Engineer: The target is the mRNA interferase HigB from Thermodesulfobacteriota.

Target sequence: MVVNVISTKTLNAYRNCYPEADQALRTWLVIMKKSNFKHFSELKQIFGSADLITNDVIVFNIKGNHFRLIVNIDFLRQSAYVKWFGRHKDYNKINPSEVKHEYPPC

Starting minibinder: NNESEEEVALKILSGFINVLGDNGDKYLKKLKRKFLKGEMDKEESDLLSEMVEVHYSPEEEEKFIELVDKMLELIIRKANQ

Predicted starting complex, target first:
Amino acid sequence: MVVNVISTKTLNAYRNCYPEADQALRTWLVIMKKSNFKHFSELKQIFGSADLITNDVIVFNIKGNHFRLIVNIDFLRQSAYVKWFGRHKDYNKINPSEVKHEYPPC
Amino acid sequence: NNESEEEVALKILSGFINVLGDNGDKYLKKLKRKFLKGEMDKEESDLLSEMVEVHYSPEEEEKFIELVDKMLELIIRKANQ
């Protein structure tokens, strides 16, 4: 059983919009698609800097401190919904628990 | 694309580092240093070489996905040794 990553069109648009994060986002997507994380603790063993914001909102660090990826993950259904990606400075202006799905500005 | 095989290998390793982060995987930093010094063991070198071969091939995307999984397994195993 593998994670169904939803909104990969949005993720691909972010990869095009932020070429310096392209390889990292590709690697993130592949790891998620091949994984069977039953709980956040298992996910955090792979993504050590990931933060659980609410029961189903997880923030990943991409390229160290430069970028943040906000994802809704339903561990029971094994689905991941990409909500937002952006630079750290833009992330500081939002509430990750309340962000709606957003297409990149470019 | 004018990238050398060495540059592609570094891009692949950086992809893992940039996703898994300094907080979670000390072995990735070590693996990058080993690559730059020519000190990778056979298992590491062979896997990375295979990844370089398929990195830009759209026809081999399924193979690349397989190799990412193998690299992750290798990284985890080596980190626990």

Analyst: All structures and outcomes here are computed predictions rather than measurements, and real binding may differ.

Engineer: What does F16L do in the binder's first helix?

Analyst: Computed binding drops sharply. F16 rests against target T27, whereas the leucine version cannot be placed reliably on the target. The smaller side chain may not replace the ring's broad packing surface.

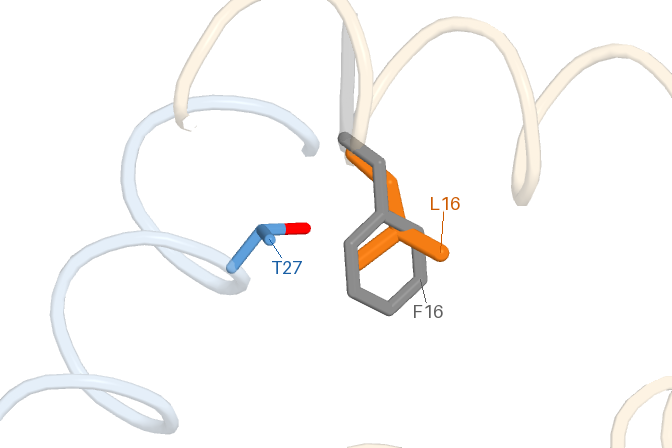
F16L beside target T27, with the old side chain gray, the new one orange and target residues blue. These views use one predicted model apiece and draw its polar contacts as dashes; the text follows the consensus of the predictions, so the two can differ.

Engineer: And F64Y, in helix 4?

Analyst: It is predicted to boost binding greatly and becomes the running best. The ring still lies against target R26, and it now also hydrogen-bonds to target Q23. The hydroxyl appears to add a polar contact without sacrificing packing.

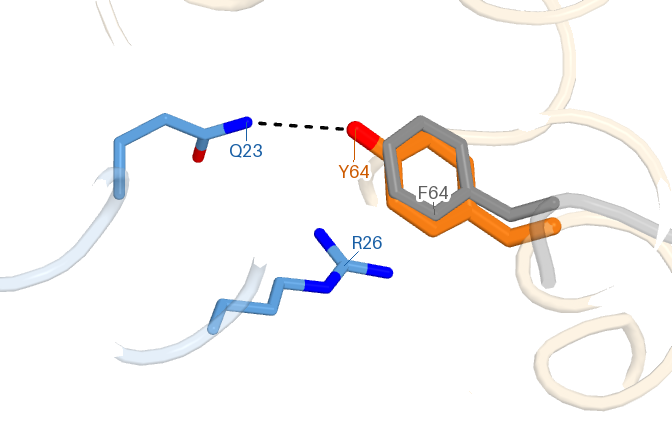
F64Y with target Q23 and R26.

Engineer: With Y64 kept, how does I65W fare next door?

Analyst: It badly underperforms in silico. I65 touches target V30 and K34, but with tryptophan no dependable complex emerges. The indole is probably too bulky for that space.

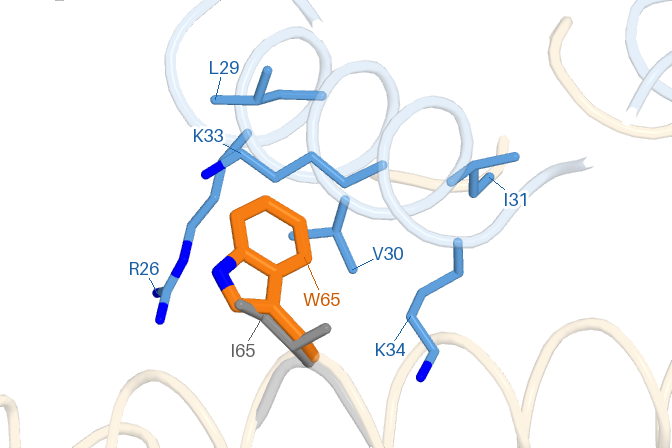
I65W laid onto the earlier design's pose, with target residues including V30 and K34.

Engineer: What about L72R, further along helix 4?

Analyst: Predicted binding is much reduced. L72 meets target I31 and I46, while arginine keeps only I46, and the binder shifts. Binder G15 and I17 gain contacts, but N18 loses target K63 and V19 loses target A24. A charge seems poorly suited to this hydrophobic patch.

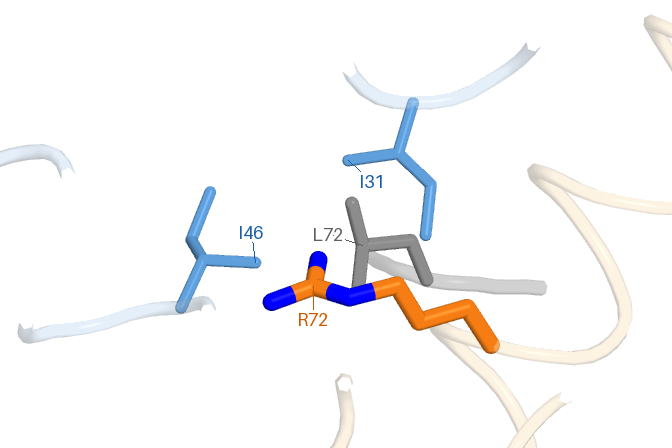
L72R with target I31 and I46.

Engineer: E61K reverses a charge on the same helix. What follows?

Analyst: It is predicted to impair binding severely. E61 forms a salt bridge with target R26, and the lysine candidate has no convincing bound arrangement. It likely trades attraction for repulsion.

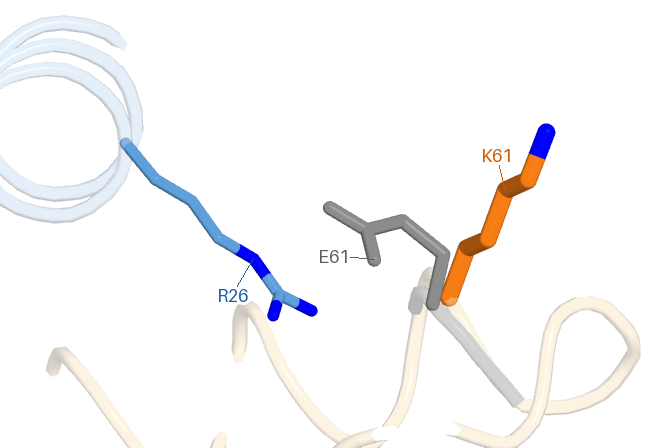
E61K laid onto the earlier design's pose, beside target R26.

Engineer: Back in helix 1, what comes of G15N?

Analyst: Computed binding falls steeply. Glycine only grazes target Q23, A24 and T27. Asparagine presses against Q23, which loses its contacts with binder K11 and H55, although binder L20 gains a backbone hydrogen bond to target G48. A side chain here may crowd its neighbours.

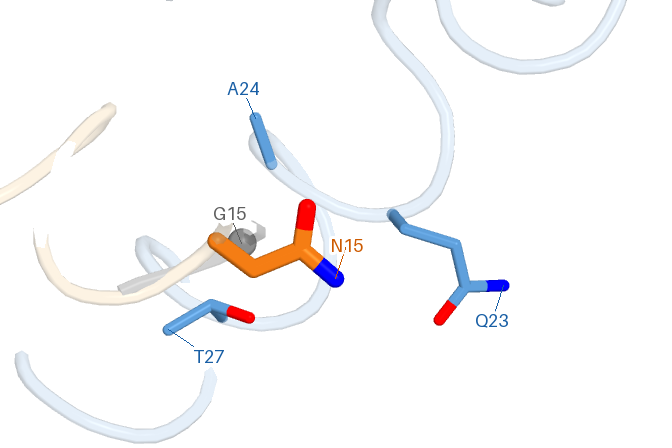
G15N with target Q23, A24 and T27.

Engineer: How does E61R compare with the running best?

Analyst: It underperforms in silico by a wide margin. The acid that pairs with target R26 is gone, and the binder's placement becomes uncertain. As with lysine, facing positive charges are a plausible cause.

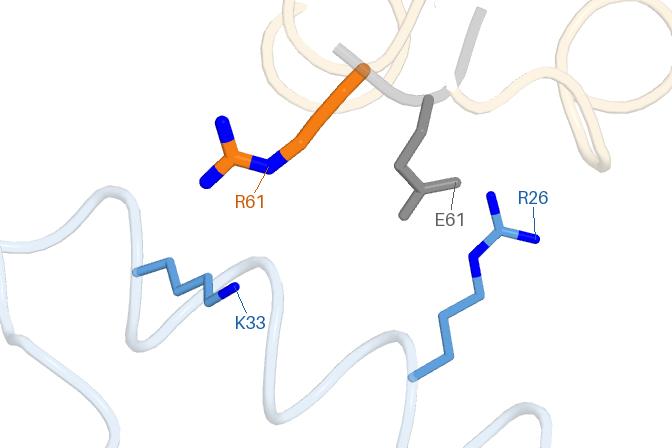
E61R with target R26 and K33.

Engineer: What happens with V19N in helix 1?

Analyst: It is predicted to diminish binding greatly. Valine nestles among target A24, T27, W28 and F47, whereas asparagine yields no trustworthy complex. The two are similar in size, so the cost probably comes from burying a polar amide in a largely nonpolar pocket.

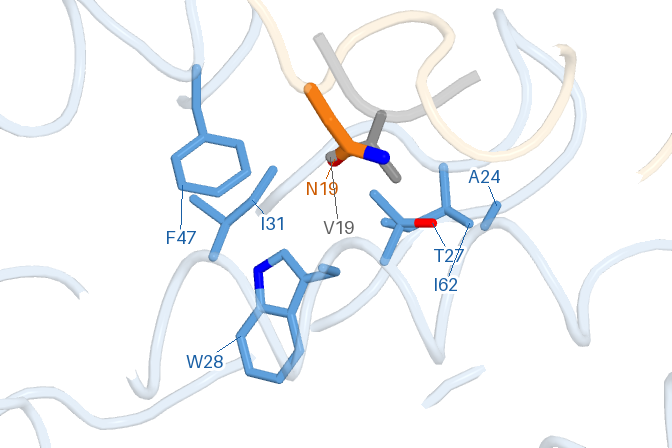
V19N with target residues including A24, T27, W28 and F47.

Engineer: And Y64E in helix 4?

Analyst: Predicted binding is reduced. Glutamate gives up tyrosine's hydrogen bond to target Q23, instead forming a salt bridge with target R26 and touching V30. Binder E61 switches from R26 to target K33, while binder H55 loses Q23 and L72 loses target I46. The new charge pairs apparently cannot repay those losses.

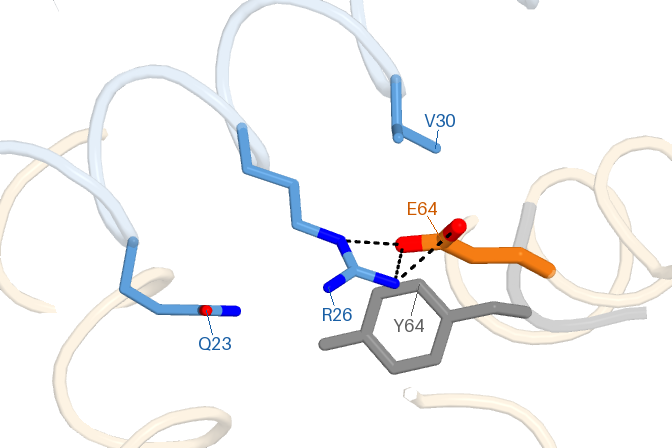
Y64E with target Q23, R26 and V30.

Engineer: What does V68Y do, one turn along?

Analyst: Computed binding goes down a long way. Valine sits against target V30, and the tyrosine candidate finds no well-defined position. This spot may suit a compact side chain. The running best still carries only F64Y.

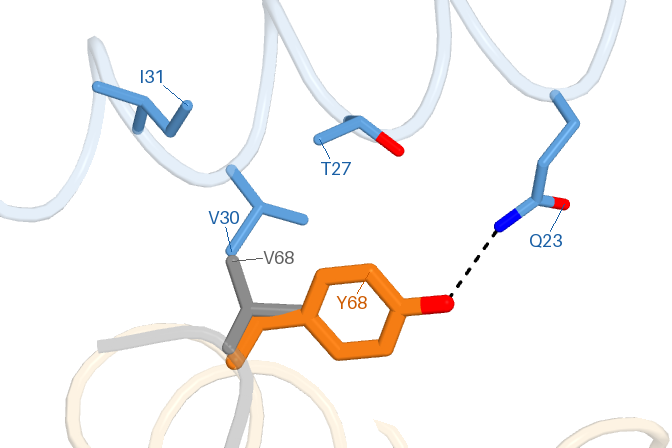
V68Y with target Q23, T27, V30 and I31.

Engineer: How about G24Y, in a binder loop?

Analyst: It is predicted to improve binding and joins F64Y in the running best. Glycine makes no lasting contact with the target. Tyrosine hydrogen-bonds to the backbone of target Q45 and leans on I46, which suggests that it usefully extends the interface.

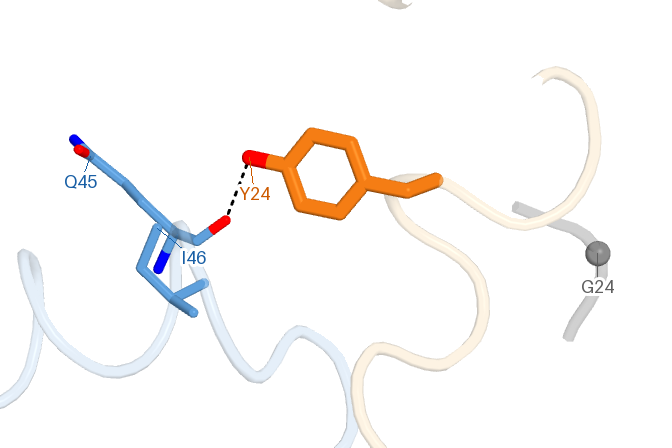
G24Y with target Q45 and I46, the old binder laid onto the new pose.

Engineer: On that F64Y/G24Y background, what does F16H do?

Analyst: Predicted binding is sharply reduced. Histidine touches target T27 just as phenylalanine does, and binder L20 and D22 even gain contacts, so the contacts do not explain the result. Taken with F16L, it hints that both ring size and hydrophobicity matter here.

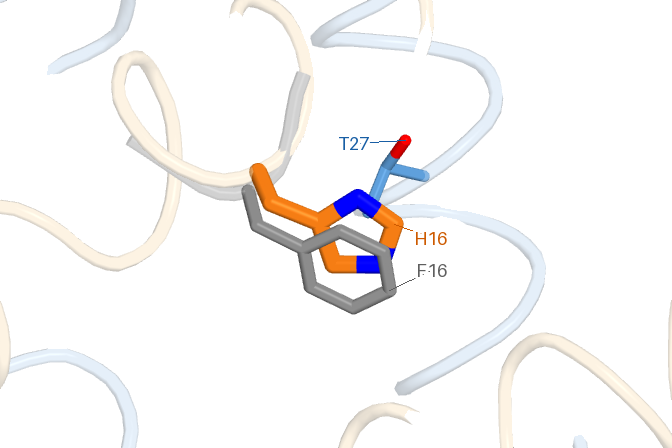
F16H beside target T27.

Engineer: What about V19Y?

Analyst: This candidate heavily underperforms in silico. Valine's fit among target A24, T27, W28 and F47 gives way to a complex that cannot be modelled with confidence. Tyrosine probably overfills the pocket, which seems to need a side chain both small and nonpolar.

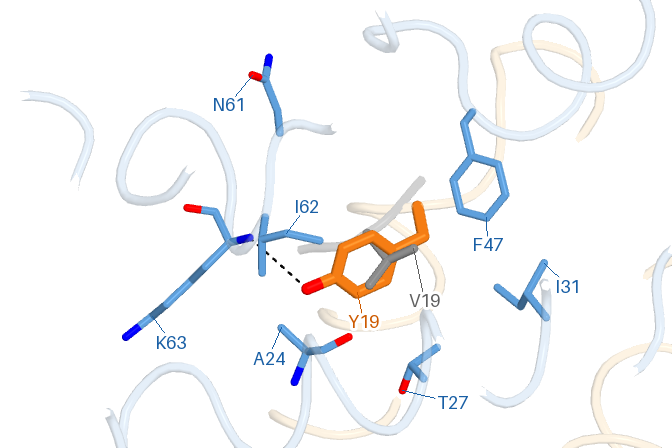
V19Y with target residues including A24, T27, F47 and I62.

Engineer: And V68Y again, now with Y24 in the binder?

Analyst: It is predicted to impair binding, though by a smaller margin than before. This time tyrosine settles against target T27 and V30 and hydrogen-bonds to Q23. Binder H55 and Y64 both lose their bonds to Q23, Y64 bonds to target R26 instead, and E61 moves from R26 to target K33. The larger ring seems to disrupt an existing polar network.

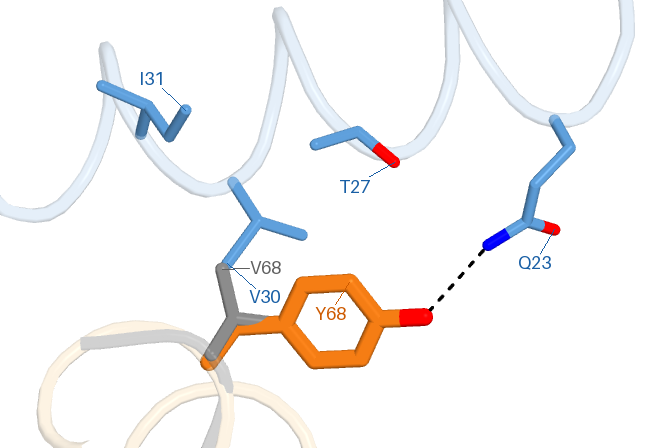
V68Y with target Q23, T27, V30 and I31.

Engineer: How does E61W turn out?

Analyst: Computed binding goes down. Tryptophan lies against target R26 and V30 but cannot form glutamate's salt bridge, and binder Y64 loses its bond to target Q23. Binder L20 and D22 add contacts, apparently too little to compensate. All the edits at this position point to a preference for negative charge.

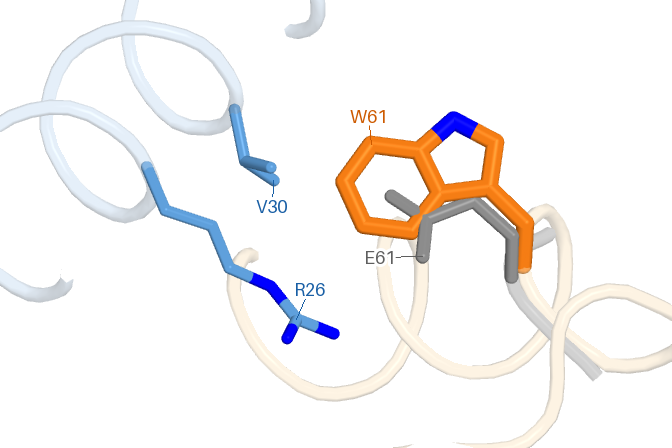
E61W with target R26 and V30.

Engineer: What does N18D do in helix 1?

Analyst: Predicted binding is essentially unchanged, so the running best keeps N18. Aspartate preserves the packing and backbone-to-backbone hydrogen bond with target K63, adds a salt bridge to it and touches target A24. Binder D22 also gains contacts with target G48 and S49. The cost of stripping water from the charges may offset these gains.

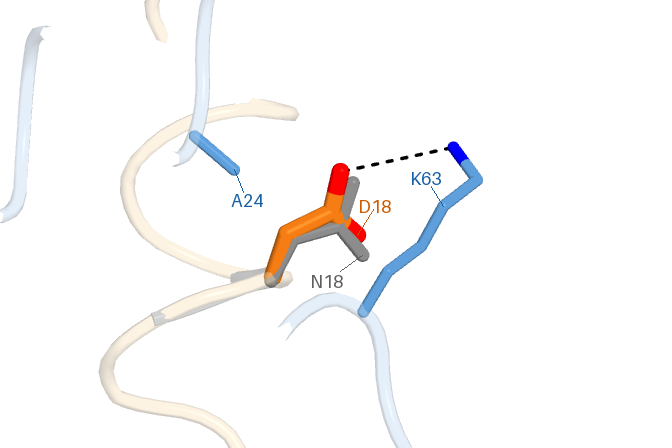
N18D with target A24 and K63.

Engineer: Which candidate is best overall?

Analyst: F64Y/G24Y, which far outperforms the starting design in silico and has a confidently predicted interface.

Its sequence: NNESEEEVALKILSGFINVLGDNYDKYLKKLKRKFLKGEMDKEESDLLSEMVEVHYSPEEEEKYIELVDKMLELIIRKANQ

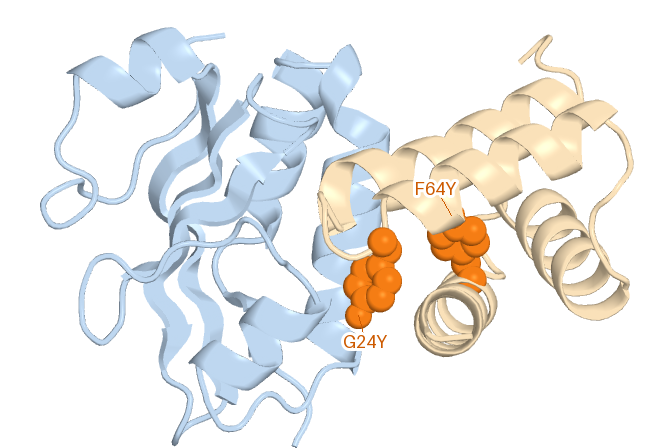
The whole final complex, with the target pale blue, the binder pale orange and the side chains of Y24 and Y64 as orange spheres.

Engineer: What does this target want from a binder?

Analyst: The predictions favor a closely fitted hydrophobic centre. On binder helix 1, that means small, nonpolar V19 in the target's A24, T27, W28 and F47 pocket, phenylalanine at 16 against T27, and glycine at 15. On helix 4, aliphatic I65, V68 and L72 cover target V30, I31 and I46, with binder L20 and I76 also meeting I46.

Around that centre, they favor an acid at binder position 61 for target R26, and tyrosines that both pack and hydrogen-bond: Y64 at target R26 and Q23, and Y24 at target I46 and Q45. Binder position 18 holds its backbone bond to target K63 with either asparagine or aspartate.

They disfavor bulky rings at binder positions 19, 65 and 68, polar or charged replacements at 16, 19 and 72, and positive charge at 61. Extra contacts are not expected to help binding when they displace those already made with target Q23 and R26.